Scientist: The target is large ribosomal subunit protein uL11 from Methanospirillum hungatei JF-1: MAEVVEVLVPGGKATAGPPLGPALGPLGINVKAVVDEINKKTASFNGMQVPVRVEVDEKKNFTISVGIPPTTALIMKEAGVEKGSGEPNTKIVGDVPLEAAVTIAKMKLDDMLSYDLKNAVKEVVGTCVSLGITVSGKKPKDMLKEIDSGAHDAVLVG

The starting nanobody, numbered sequentially rather than by an antibody scheme, is: EVQLVESGGGLVQPGGSLRLSCAASGGTISDYTMGWFRQAPGKEREFVAAIYPAGGSTAYADSVKGRFTISADNSKNTAYLQMNSLKPEDTAVYYCAKAGSFGRRDWGQGTLVTVSS

Structure prediction before any mutation:
């Protein structure tokens, strides 16, 4: 029976400690070899939280798959911030252009619960609310109203 | 692989309430959108509710606004759907869903809610 572990790691900077060590140790595989392969495959992510899938077969061989980072990580990278706001309603920590939200939505469309680009963009903008990040200089809730009104439909074409 | 297990479904009379739970294992939910969908017999699966990452904004289908509340407890790795003022039209199998990272969404097996006198 193959075992599958899915974890978020800092790309290029994974270690044998948590979360990988505790997740992989019970499987009886060479954790260092897994970490080395993860870092090789995720080197271009420069520390951003990256989902990795480790599949271990009955012979203790492993396969590493790299997923698309969470929407929160992609937004923070675009805004140039390392963490979201602890007070998102009152303390703004960054801004992203709407065009960046569209790019993130296109990248993640197959992963999102929304099945069309407009709603996927709203999912990205809605996530900015929780992070304390404005969109093209506007509060995310105000940008959501503009999107709903059709004001940005030309940009929202895939 | 993330596994989602729904619970809390059952038979309830019109006007009643149920709380659905969606426990996740094999991965954390805190950085991902969680949602509820439902499928009545002979109908297409339809969106019910979503909660965005970081305990953030929520979205609801018009047919359930004001009656249903989605929430998440990241410390328990569990999403919830509180359903109040239930109507016979709410009868369906309810599915929990998690946004993915590998070109797929994760889905639960579903829990049946029947609203009938």
């Amino acid at each position: 029976m193959a075992e599958v572990v899915e974890v978020l790691v800092p790309g290029g900077k994974a270690t044998a400690g948590p979360p990988l060590g505790p997740a992989l140790g019970p499987l009886g595989i060479n954790v260092k070899a897994v970490v080395d392969e993860i870092n090789k495959k995720t080197a271009s992510f420069n520390g951003m939280q990256v989902p990795v899938r480790v599949e271990v077969d009955e012979k203790k061989n492993f396969t590493i798959s790299v997923g698309i980072p969470p929407t929160t990580a992609l937004i923070m990278k675009e805004a140039g911030v390392e963490k979201g706001s602890g007070e998102p309603n009152t303390k703004i920590v960054g801004d992203v252009p709407l065009e960046a939200a569209v790019t993130i939505a296109k990248m993640k469309l197959d992963d999102m619960l929304s099945y069309d680009l407009k709603n996927a963009v709203k999912e990205v903008v809605g996530t900015c609310v929780s992070l304390g990040i404005t969109v093209s200089g506007k509060k995310p809730k105000d940008m959501l109203k503009e999107i709903d009104s059709g004001a940005h439909d030309a940009v929202l074409v895939g | 692989e993330v596994q989602l297990v729904e619970s809390g479904g059952g038979l309830v009379q019109p006007g009643g309430s149920l709380r659905l739970s969606c426990a996740a294992s094999g991965g954390t939910i805190s950085d991902y959108t969680m949602g509820w969908f439902r499928q009545a017999p002979g109908k297409e699966r339809e969106f019910v509710a979503a909660i965005y990452p970081a305990g953030g904004s929520t979205a609801y289908a018009d047919s359930v606004k004001g009656r249903f509340t989605i929430s998440a407890d990241n410390s328990k790795n569990t999403a919830y759907l509180q359903m109040n003022s239930l109507k016979p039209e709410d009868t369906a199998v309810y599915y929990c869903a998690k946004a993915g990272s590998f070109g797929r969404r994760d889905w639960g097996q579903g829990t049946l809610v029947t609203v009938s006198s």

Colleague: The structures and binding outcomes here are all predictions, with no measurements behind them.

Scientist: Does the T33Q/G55T/A59T/G103K variant show enhanced affinity over the starting design?

Colleague: Yes, predicted affinity is enhanced, and it becomes the parent. In CDR1, T33 hydrogen-bonded to target E123; Q33 instead bonds to the backbone of target L113 and lies against M112 and L113. In CDR3, K103 keeps glycine's backbone bond to target D111 and adds a salt bridge with D110, a plausible gain on an acidic loop. T55 and T59 in CDR2 only graze the target. The pose shifts, costing binder Y52 and P53 some contacts, and no single substitution can take the credit.

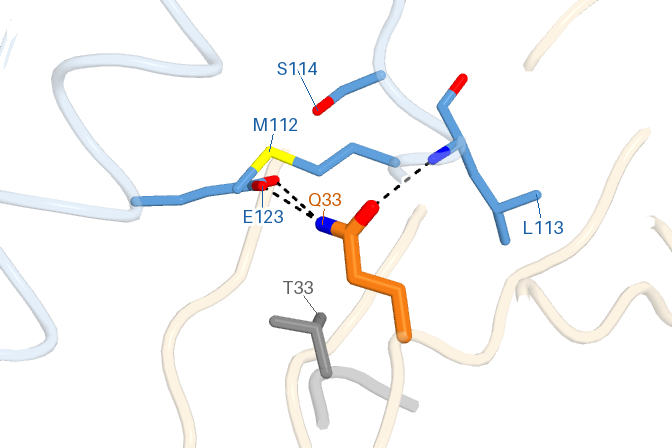
T33Q near target M112, L113, S114 and E123, with the old side chain gray, the new one orange and target residues blue. Throughout, dashed lines are the polar contacts of just the one model drawn; some don't hold up in repeat predictions, and the text doesn't count them.

Scientist: Is Y32E/T55S worth synthesizing if my goal is tighter binding?

Colleague: No, it is predicted to bind far worse, with no reliable placement on the target. Binder Y32 had no lasting contact and T55 only brushed target T127, so the contacts don't explain the drop.

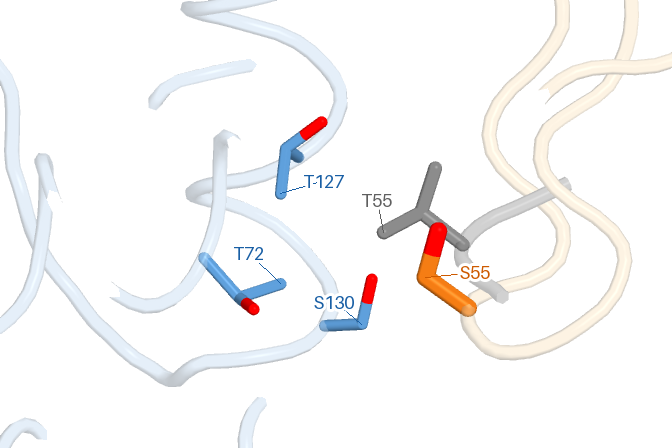
T55S with target T72, T127 and S130.

Scientist: Is G35S/F102Y/R105H harmful or helpful?

Colleague: Very harmful, the predictions suggest, and no convincing complex emerges. In the parent, F102 of CDR3 nestles against target P51, V52, R53, S65, V66 and G67, where an added hydroxyl may not fit. Histidine may also fall short of the bond that binder R105 makes to target M112's backbone. G35 had only slight contact with target L113.

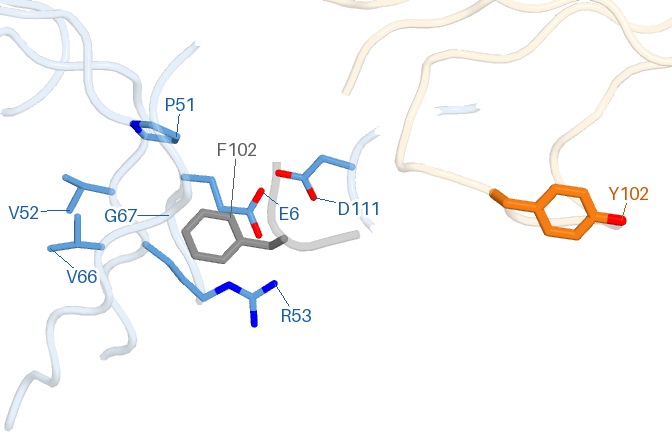
F102Y laid onto the parent's pose, with target E6, P51, V52, R53, V66, G67 and D111.

Scientist: Would D31Y/T55R/F102M help or hurt the interaction?

Colleague: It is expected to hurt badly, leaving the pose uncertain. Binder D31 and T55 contributed little contact, so suspicion falls on F102M. Methionine is hydrophobic, but may not reproduce a flat ring's fit against the target's strands.

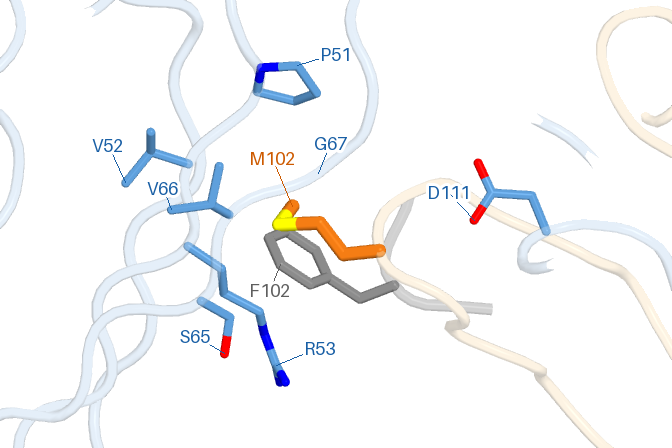
F102M with target P51, V52, R53, S65, V66, G67 and D111.

Scientist: Does Q33V/T55H/G100R/F102S make this a weaker binder?

Colleague: Yes, much weaker in the predictions, with no dependable pose. Valine cannot make Q33's side-chain bond to target L113, and serine lacks the bulk to replace F102. Binder T55 and G100 were only marginally in contact, and their substitutions can't be judged separately.

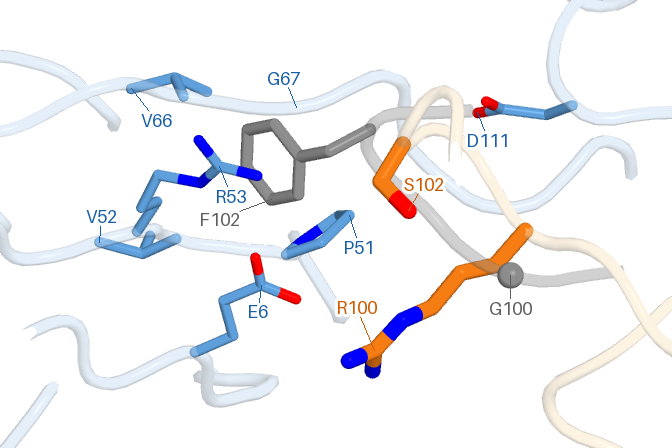
F102S and G100R laid onto the parent's pose, with target E6, P51, V52, R53, V66, G67 and D111.

Scientist: Relative to the parent, would S57N/T59A/R105Y be expected to raise or lower binding?

Colleague: Lower it sharply, most likely, and the docking becomes uncertain. Binder S57 and T59 just skimmed target E123 and N119. R105 bonded to target M112's backbone and rested on L113, so losing that long, flexible hydrogen-bond donor is a plausible cause.

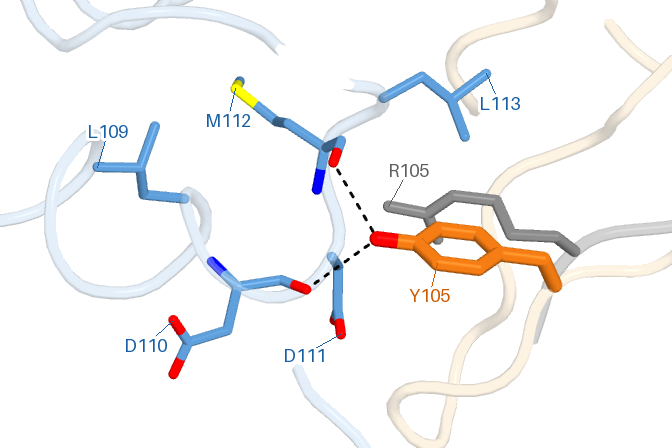
R105Y with target L109, D110, D111, M112 and L113.

Scientist: Does Y32E/Y52Q/G100L/F102Q show enhanced affinity over the parent?

Colleague: No, predicted affinity is greatly diminished, and no pose can be trusted. Binder Y32, Y52 and G100 had little or no contact. Polar glutamine probably replaces F102's ring poorly, though this substitution isn't isolated either.

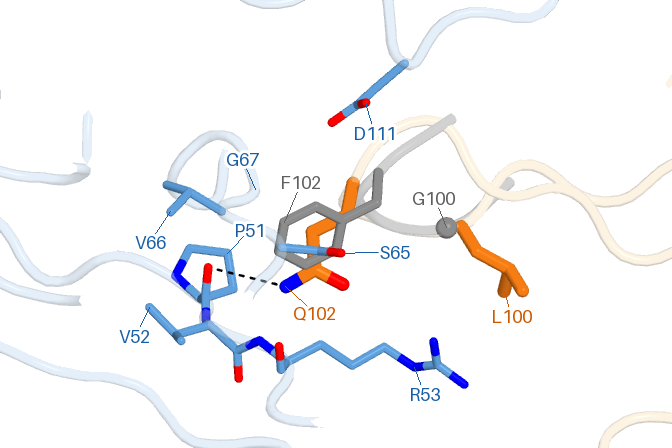
F102Q and G100L with target P51, V52, R53, S65, V66, G67 and D111.

Scientist: Is Y52F/S57N/S101T worth making for tighter binding?

Colleague: Yes, likely worth it: predicted binding improves, and this is the new parent. In CDR2, Y52 had no stable contact, whereas F52 packs against target M112 and E123. S57 merely grazed target E123, but N57, whose amide can both donate and accept, bonds to the side chain and backbone of target N119. T101 stays peripheral, like the serine, and binder R104 gains a salt bridge with target E6. S57N also appeared in a losing variant, so its companions seem to matter.

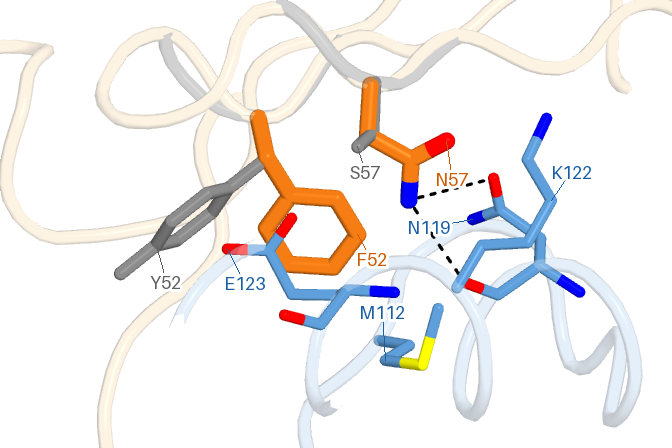
Y52F and S57N, with the old binder laid onto the new pose, near target M112, N119, K122 and E123.

Scientist: Is Q33E/K103G helpful or harmful?

Colleague: Strongly harmful, according to the predictions. E33 still bonds to target L113's backbone, and G103 keeps the backbone bond to D111, but the lysine's packing on target D110 disappears. Binder N57 trades its bonds with target N119 for E123, and T59 loses a bond to D116. Making the binder more negative beside these acidic residues may be the problem.

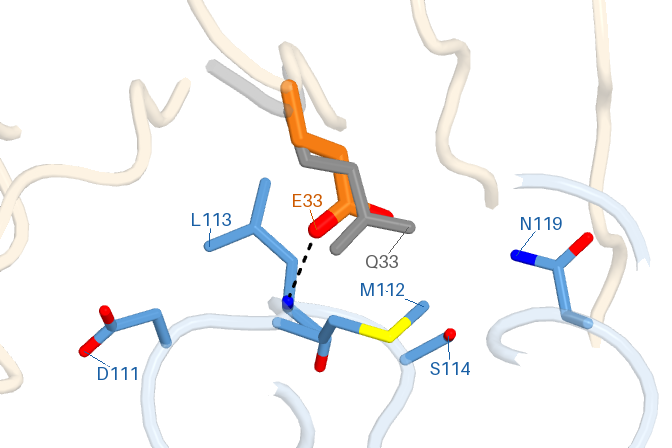
Q33E with target D111, M112, L113, S114 and N119.

Scientist: Would Y32G/G100R help or hurt?

Colleague: It is predicted to help, and it becomes the parent. G100 barely reached target D111, while R100 forms a salt bridge with target E6. Binder position 32 has no steady contact either way. Binder A50 and R105 also gain contacts with target L113, and N57 bonds to E123. The salt bridge is the likeliest explanation, although G100R did not rescue the earlier variant lacking Q33 and F102.

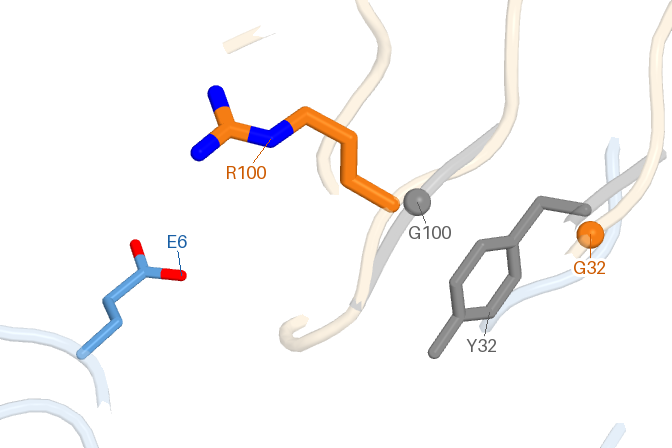
G100R and Y32G with target E6.

Scientist: Does F52K/T59F/R104E weaken binding?

Colleague: Yes, modelled binding is far weaker. K52 loses phenylalanine's packing on target M112 and hardly reaches E123. F59 leans on target E123, giving up threonine's bond to D116 and its packing on N119. E104 swaps the salt bridge with target E6 for one with R53, whose like charge had been close to R104, but binder R100 now sits near R53. Binder T55 and N57 lose bonds too, so the new pairing apparently cannot offset a disrupted CDR2.

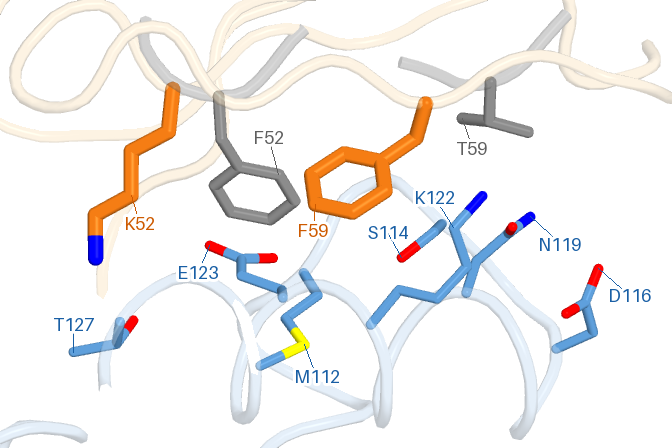
T59F and F52K with target M112, S114, D116, N119, K122, E123 and T127.

Scientist: Would G35D/R100K be expected to raise or lower binding relative to the parent?

Colleague: Lower it a great deal, most likely. The binder adopts a different pose, where K100 only brushes target K106 and M107 instead of pairing with E6. D35 loses glycine's light contact with target L113. A carboxylate may be unwelcome beside that leucine, or lysine may not replace arginine; the two effects can't be separated.

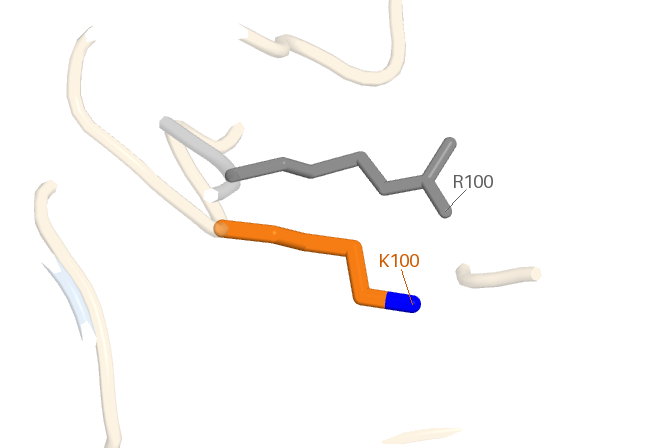
R100K with the old binder laid onto the new pose and no target residue near enough to draw.

Scientist: Does F52Y/T55V/T59A show enhanced affinity?

Colleague: No, computed affinity is much diminished. Y52 keeps the packing on target M112 and E123 and even adds a bond to E123. But V55 rests on target G126 instead of bonding to E123, and A59 cannot bond to D116. Binder N57 also loses E123, and A50 loses L113. The two threonine hydroxyls may be worth more than the one tyrosine adds.

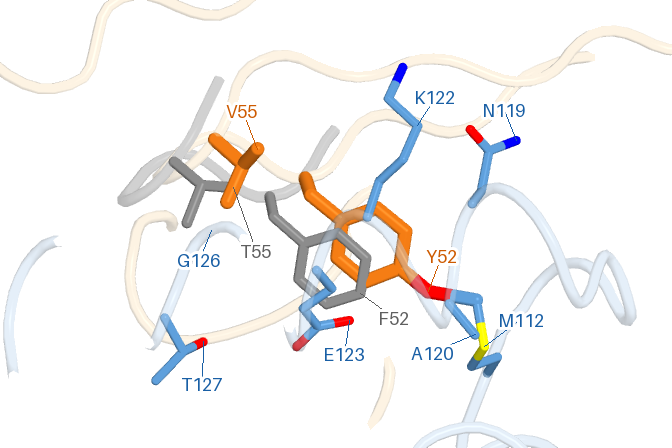
F52Y and T55V with target M112, N119, A120, K122, E123, G126 and T127.

Scientist: If I want tighter binding, is F52I/T55K/R100Y/R105N worth synthesizing?

Colleague: No, the prediction is far worse binding and no credible pose. All the replaced residues had partners on the target: F52 with M112 and E123, T55 with E123, R100 with E6, and R105 with L113. Removing both arginines may be costly near so many acidic residues.

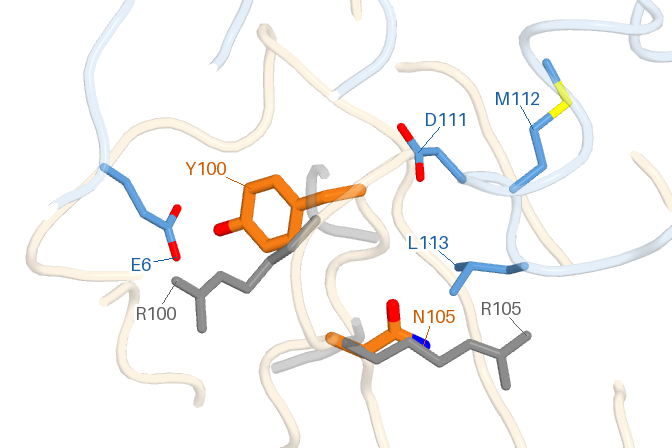
R105N and R100Y laid onto the parent's pose, with target E6, D111, M112 and L113.

Scientist: Is F52A/R104W harmful or helpful?

Colleague: Very harmful, apparently; the predictions give no firm pose. Alanine is probably too small to cover target M112 and E123 as F52 did, and tryptophan cannot keep R104's salt bridge with target E6.

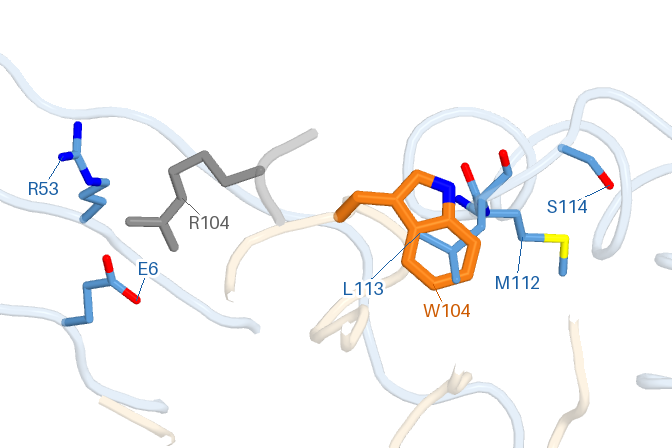
R104W laid onto the parent's pose, with target E6, R53, M112, L113 and S114.

Scientist: Would F52Y/T101I/R104K/R105Y help or hurt the interaction?

Colleague: It is predicted to hurt severely, with the binder's placement unresolved. Tyrosine keeps the ring at 52, lysine keeps the charge at 104, and T101 made only glancing contacts. That leaves R105Y as a suspect, since the arginine bonded to target L113's backbone, though even the conservative swaps could contribute.

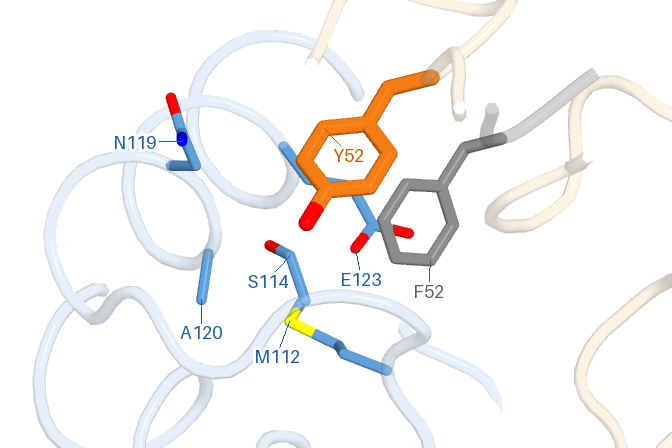
F52Y with target M112, S114, N119, A120 and E123.

Scientist: Does Q33E/T55V/T101S/K103G make it a weaker binder?

Colleague: Yes, it is expected to be far weaker. E33 and G103 keep their bonds to target L113 and D111, and S101 remains peripheral. But the packing on target D110 goes, as do the bonds from binder T55 and N57 to E123 and A50's contact with L113. New contacts from N57 and T59 evidently don't compensate. The result echoes Q33E/K103G alone.

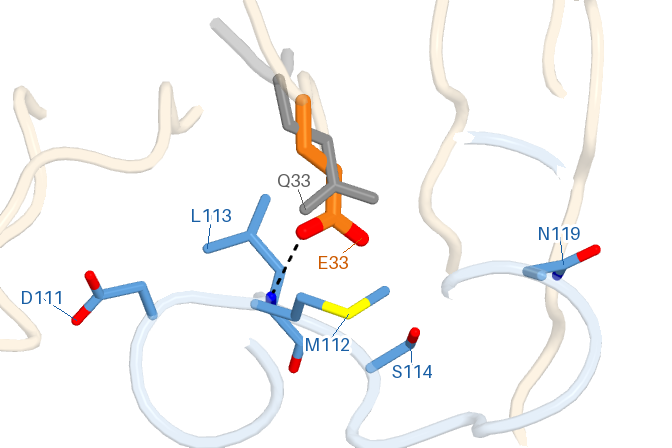
Q33E with target D111, M112, L113, S114 and N119.

Scientist: Which design comes out best overall?

Colleague: The one that added Y32G/G100R, carrying Y32G/T33Q/Y52F/G55T/S57N/A59T/G100R/S101T/G103K in all. It is predicted to bind far better than the start, with a confidently modelled interface: EVQLVESGGGLVQPGGSLRLSCAASGGTISDGQMGWFRQAPGKEREFVAAIFPATGNTTYADSVKGRFTISADNSKNTAYLQMNSLKPEDTAVYYCAKARTFKRRDWGQGTLVTVSS

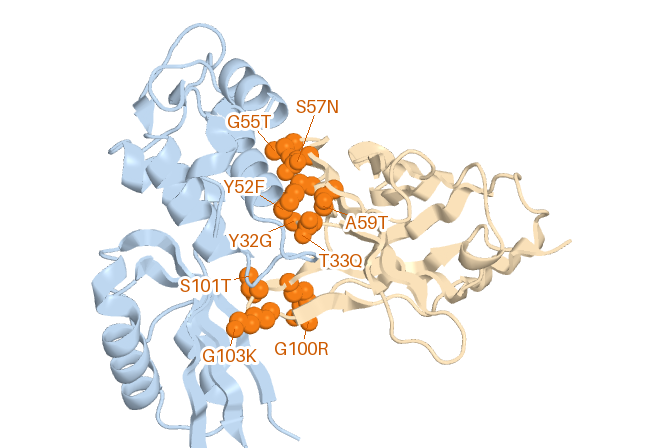
The final complex, with the target pale blue, the binder pale orange and side chains that differ from the start as orange spheres.

Scientist: So what does this target want from a binder?

Colleague: The predictions favor phenylalanine at binder position 102, against the target's P51–R53 and S65–G67 stretches. They also favor enclosing target L113 with binder F37, F47, A50 and A99, while Q33 and R105 bond to its backbone. Positive side chains in CDR3 suit the acidic surface, with R100 and R104 at target E6 and K103 at D110. In CDR2, they favor F52 on target M112 and E123, and small polar residues nearby: T55 bonding to E123, N57 to N119 and E123, and T59 to D116.

They disfavor replacing F102 or R105, losing the ring at 52, stripping the hydroxyls from 55 and 59, and making the binder's contact face more acidic. Every variant combined substitutions, so each of these preferences is an inference.